Mutations in a minibinder against bacterial ferredoxin

The target is a bacterial ferredoxin: MALKVKVDRELCIGAASCVAVAPNTFELDSEGKAVVKKKDGSVEPTSNFVAYTDINDTEENILNSAKSCPVNAIIIVEVDDAGNEIRQVWPS

The starting minibinder is: PQSLVEILNEIFDLYLDNAGALDDVEDEVEDLIDEAVEEHASDDEDDKRELRRLVEAFAFLVYVVIKNGGSERKLRKAARGWIRYLKRRWQ

All structures and binding effects described here are computed estimates, and none has been tested in an experiment.

The starting design is the first template, the best design so far against which a mutant is compared. Its Arg53, in helix 3, hydrogen-bonds to the backbone of target Pro70. What does R53V do?

Prediction: Computed binding goes down sharply, and the mutant cannot be placed reliably on the target. Valine's short side chain cannot donate a hydrogen bond, so an anchor is probably lost.

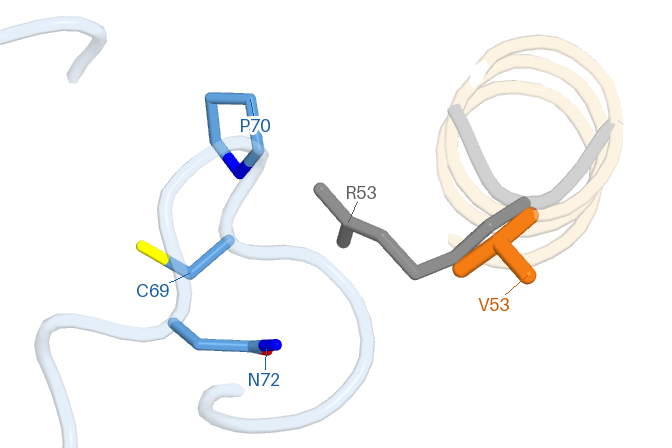
R53V is overlaid on the template's pose near target Cys69, Pro70 and Asn72, with the old side chain gray, the new one orange and target residues blue. The close-ups each come from a single predicted structure, whose polar contacts are dashed; the description keeps to bonds found in a majority of the models.

Binder Phe60, in helix 3, rests against target Asn64 and Lys67. What follows from F60P?

Prediction: The predicted effect is strongly negative, and no dependable bound arrangement emerges. Proline removes the aromatic surface and lacks the backbone NH that a helix needs, so both packing and fold may suffer.

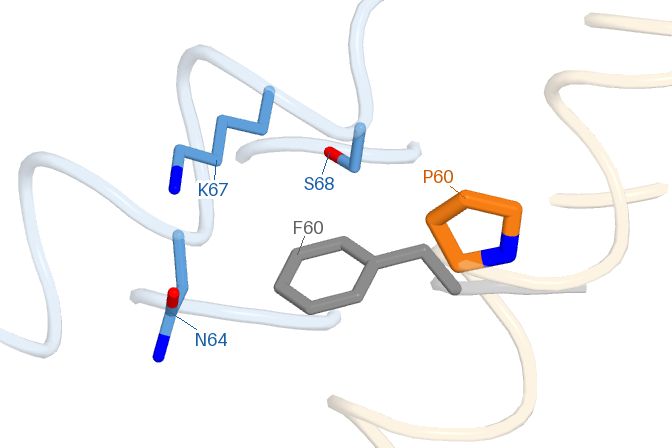
F60P is shown with target Asn64, Lys67 and Ser68.

Binder Leu54, in helix 3, lies against target Pro70. How does L54F fare?

Prediction: Predicted binding is much weaker. Phenylalanine still meets Pro70, which gains contact with binder Ala57 but loses binder Tyr85. Binder Arg53 trades its hydrogen bond to Pro70 for bonds to target Asn72 and the Cys69 backbone. The bulkier ring may crowd this patch.

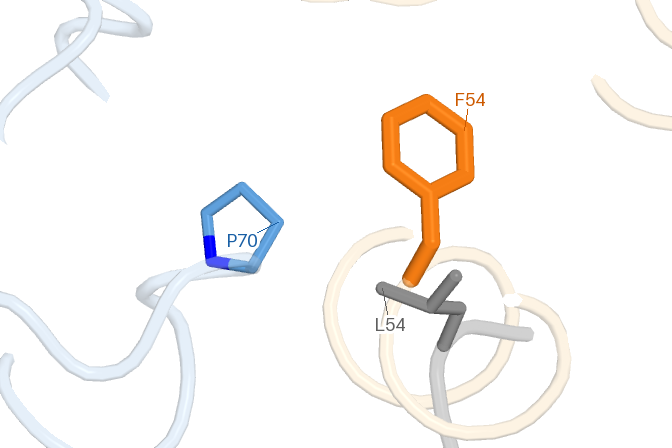
L54F is shown beside target Pro70.

Binder Leu75, in helix 4, only grazes target Ala20. What happens with L75V?

Prediction: Computed binding falls steeply. Valine makes no lasting target contact, and binder Val65 loses its hold on target Ala20 and Val21. Leucine may brace the binder's helices so that other residues reach the target.

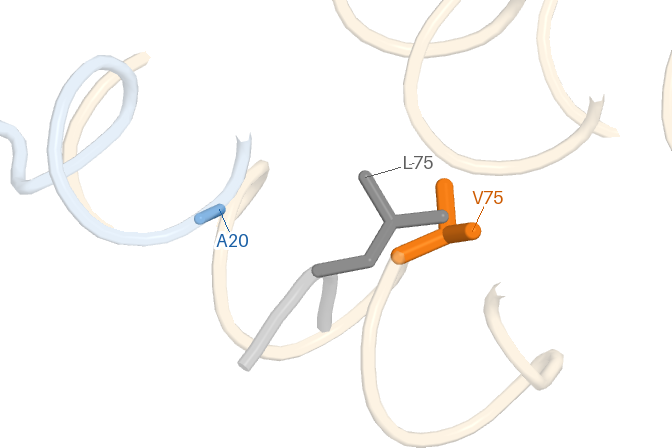
L75V is shown near target Ala20.

Binder Ala57, in helix 3, lightly brushes target Lys67 and Ser68. What is the effect of A57S?

Prediction: Predicted binding is essentially unchanged, and the template keeps alanine. Serine hydrogen-bonds to the backbone of both target residues, but this may only repay the cost of taking its hydroxyl out of water.

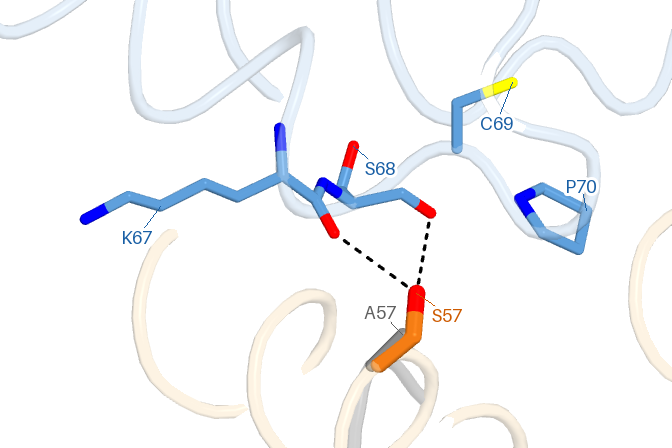
A57S is shown with target Lys67, Ser68, Cys69 and Pro70.

Binder Val65, in helix 3, sits against Ala20 and Val21 on a target helix. How does V65L compare?

Prediction: The mutation has a large negative predicted effect. Leucine keeps both partners, and binder Lys74 even gains a hydrogen bond to the target Ala20 backbone, so the contacts do not explain the loss.

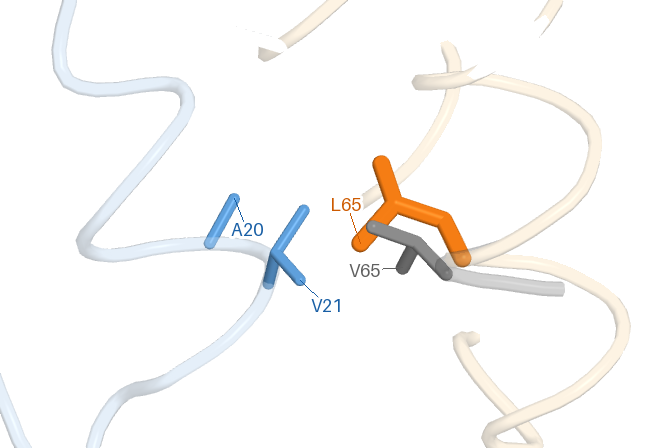
V65L is shown with target Ala20 and Val21.

Binder Lys74, in helix 4, leans on target Ala20. What does K74L do?

Prediction: Computed binding goes up, and this mutant becomes the template. Leucine touches the same alanine. An uncharged side chain might suit this nonpolar spot in the present design, although no new contact accounts for the gain.

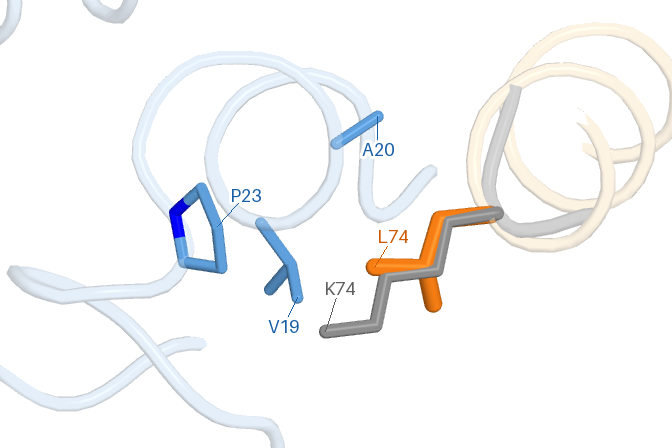
K74L is shown with target Val19, Ala20 and Pro23.

With binder Leu74 now against target Ala20, what comes of L74F?

Prediction: Predicted binding is far weaker, so leucine stays. Phenylalanine hardly reaches Ala20, perhaps because a rigid ring cannot settle where a more flexible aliphatic chain can.

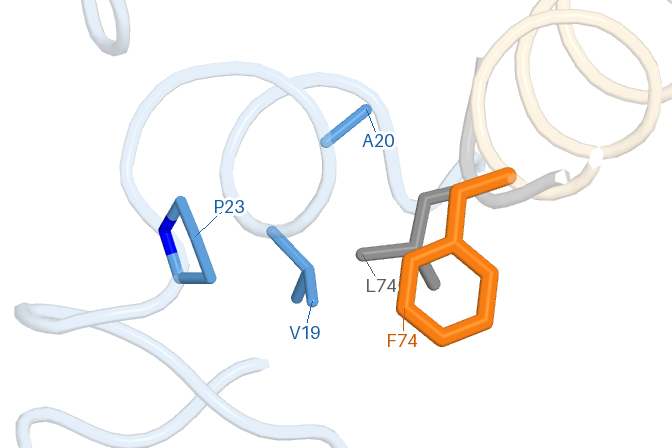
L74F is shown with target Val19, Ala20 and Pro23.

Binder Arg53 still donates a hydrogen bond to the backbone of target Pro70. How does R53M fare?

Prediction: The predicted effect is negative. Methionine finds no stable contact with the target. Since a long nonpolar residue falls short as well as a small one, arginine's charged, hydrogen-bonding tip probably matters.

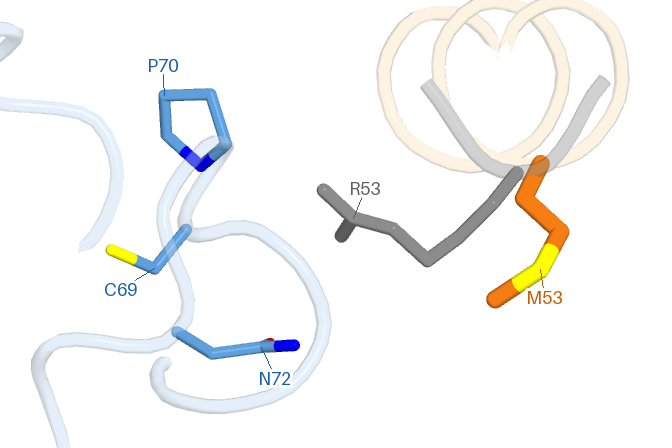
R53M is shown with target Cys69, Pro70 and Asn72.

Binder Trp82, in helix 4, hydrogen-bonds to the backbone of target Ser68 and lies against Pro70. What happens with W82K?

Prediction: Computed binding drops greatly, and the binder's position on the target becomes uncertain. A flexible, charged lysine may be unable to replace those interactions, and it would be costly to bury.

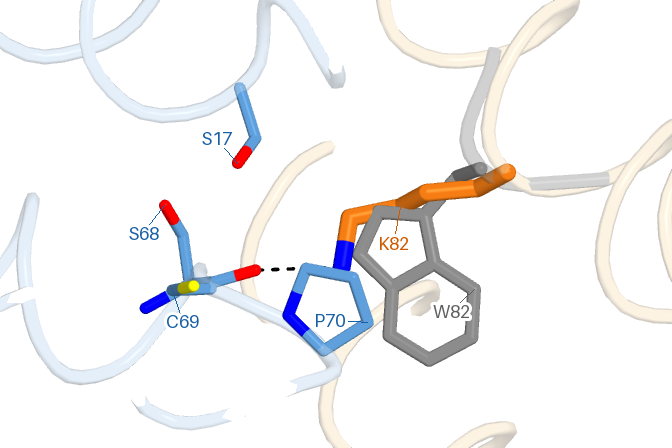
W82K is shown with target Ser17, Ser68, Cys69 and Pro70.

The template retains Trp82, with its bond to target Ser68 and its contact with Pro70. What happens with W82N?

Prediction: Predicted binding is stronger, and the mutation is carried forward. Asparagine stays against Pro70 and hydrogen-bonds to target Ser17, while binder Ala78 loses contact with that serine. Taken with the lysine mutant, this suggests that a well-placed neutral hydrogen-bonding group matters more here than bulk.

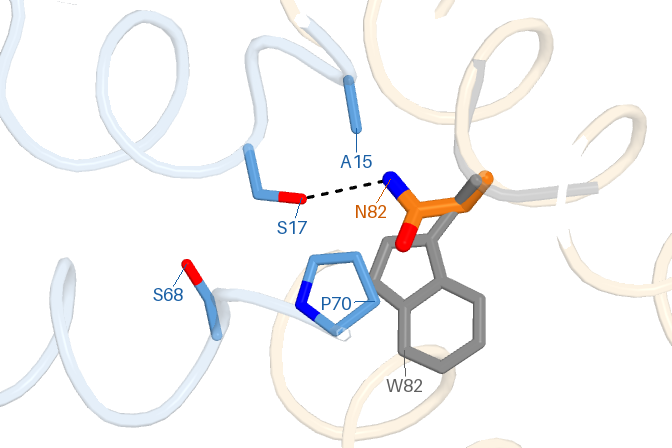
W82N is shown with target Ala15, Ser17, Ser68 and Pro70.

Binder Lys77, in helix 4, makes only glancing contact with target Ala15 and Leu28. What is the effect of K77R?

Prediction: The predicted effect is neutral, and lysine remains. Arginine skims the same residues, so exchanging one long positive side chain for another probably matters little at this edge.

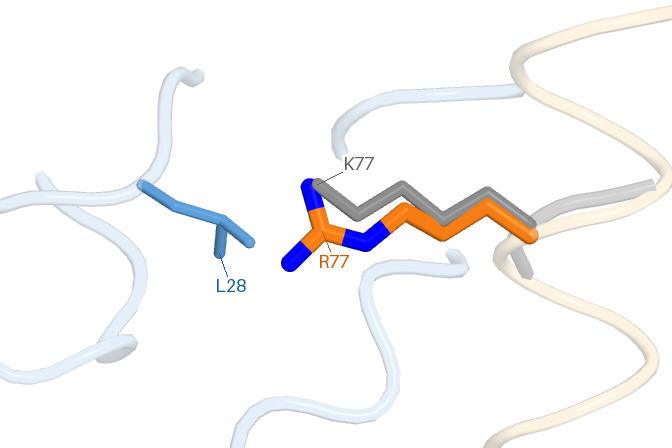
K77R is shown near target Leu28.

Binder Leu51, in helix 3, has no persistent contact with the target. How does L51M compare?

Prediction: Computed binding stays about level, and the template is unchanged. Methionine does not engage the target either, and presumably fills a similar hydrophobic role within the binder.

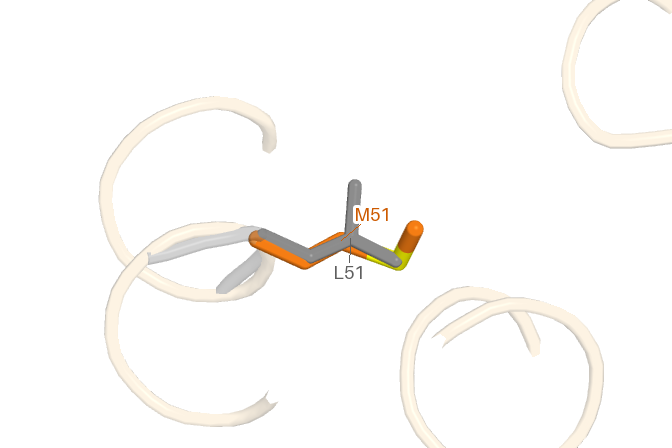
L51M is shown with no target residue near enough to draw.

In the current template, Leu74 touches target Val19 and Ala20. What does the reversal L74K do?

Prediction: Predicted binding is about the same, and leucine is kept. Lysine contacts Ala20 alone. Leucine's earlier advantage does not reappear now that binder Asn82 is present, so it may depend on the surrounding sequence or be less secure than it first looked.

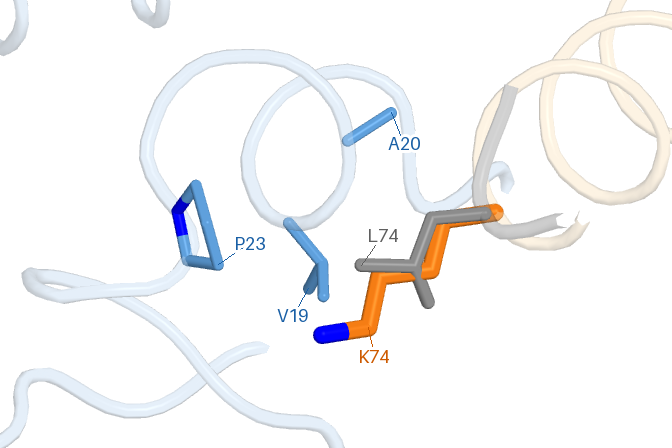
L74K is shown with target Val19, Ala20 and Pro23.

Binder Ala57 remains just within reach of target Lys67 and Ser68. What follows from A57L?

Prediction: Computed binding hardly moves, so alanine stays. Leucine settles against target Ser68 and Pro70, but binder Phe60, Leu61 and Val64 lose contact with target Lys67, Ser68 and Asn64, respectively. The gains and losses appear to cancel.

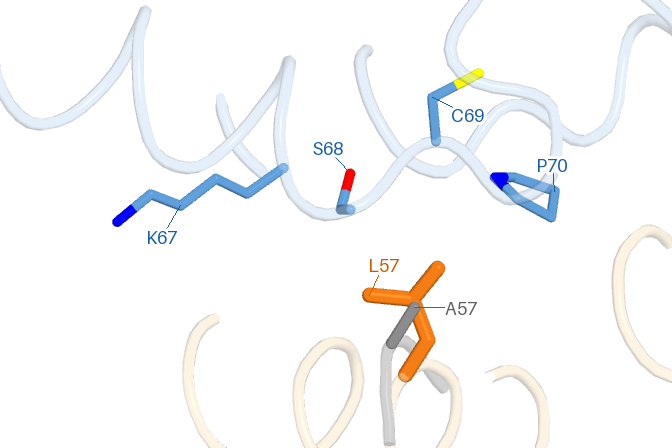
A57L is shown with target Lys67, Ser68, Cys69 and Pro70.

Binder Leu61, in helix 3, spans target Ser17 and Ser68. How does L61V fare?

Prediction: Computed binding goes down. Valine keeps Ser68 but loses Ser17, and binder Val64 parts from target Asn64. The shorter side chain probably lacks the reach to fill the space between these helical parts of the target.

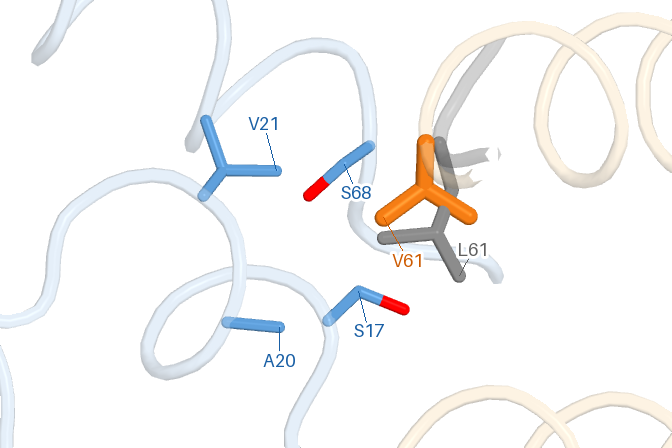
L61V is shown with target Ser17, Ala20, Val21 and Ser68.

Binder Leu54 still rests on target Pro70. What comes of L54A?

Prediction: The predicted effect is positive, and this mutant becomes the template. Alanine only brushes Pro70. Binder Arg53 gains hydrogen bonds to target Asn72 and the Cys69 backbone, and binder Ala57 replaces Leu61 against target Ser68. A small residue may let helix 3 seat more comfortably. The arginine bonds alone cannot explain the gain, since they also appear with L54F.

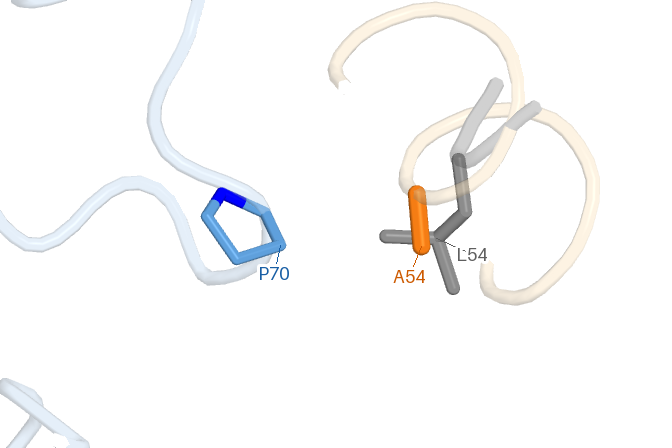
L54A is shown beside target Pro70.

Binder Ala57 now sits against target Ser68. What does A57T do?

Prediction: Predicted binding shows no clear change, and the mutation is not kept. Threonine holds the Ser68 contact, binder Leu61 regains that serine, and binder Leu74 reaches target Val19. The extra contacts bring no evident benefit, in keeping with a tolerant position.

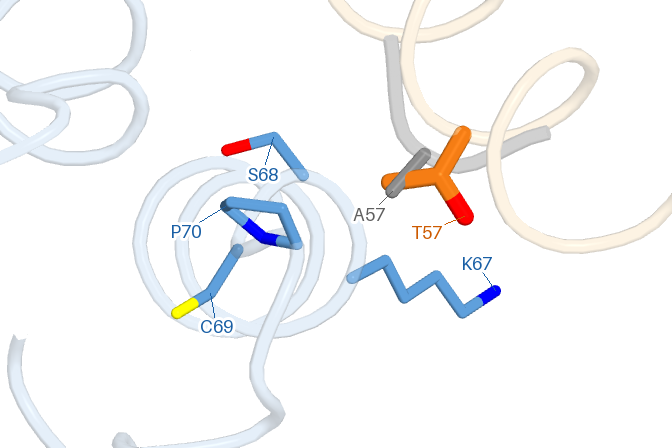
A57T is shown with target Lys67, Ser68, Cys69 and Pro70.

The best design overall carries L54A, K74L and W82N. Its predicted binding is much stronger than that of the starting design, and its interface is modeled with confidence. Its sequence is: PQSLVEILNEIFDLYLDNAGALDDVEDEVEDLIDEAVEEHASDDEDDKRELRRAVEAFAFLVYVVIKNGGSERLLRKAARGNIRYLKRRWQ

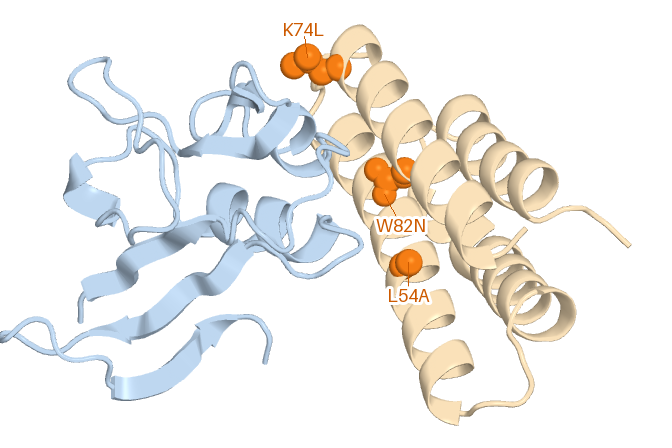
The final complex shows the target in pale blue and the binder in pale orange, with side chains that differ from the start as orange spheres.

For this ferredoxin, the predictions favor a binder whose helices 3 and 4 combine close-fitting nonpolar side chains with well-placed hydrogen bonds. The bonds come from binder Arg53, which reaches target Asn72 and the Cys69 backbone, and from the neutral amide of binder Asn82, which meets target Ser17. For packing, the predictions favor aromatic Phe60 against target Asn64, Lys67 and Ser68, the reach of Leu61 toward target Ser17, and compact Val65 on target Ala20 and Val21, probably supported by binder Leu75. Binder Val64 also covers target Val21 and Asn64, and binder Tyr85 covers target Ile13, Pro70 and Val71, though neither position is varied here.

Beside target Pro70, the predictions favor a small residue at binder position 54. At position 74, leucine does at least as well as lysine, while positions 51, 57 and 77 accept the substitutions tried without a predicted gain. The changes to avoid in the binder are phenylalanine at 54 or 74, a nonpolar residue at 53, proline at 60, lysine at 82, shortening Leu61 or Leu75 to valine, and enlarging Val65 to leucine.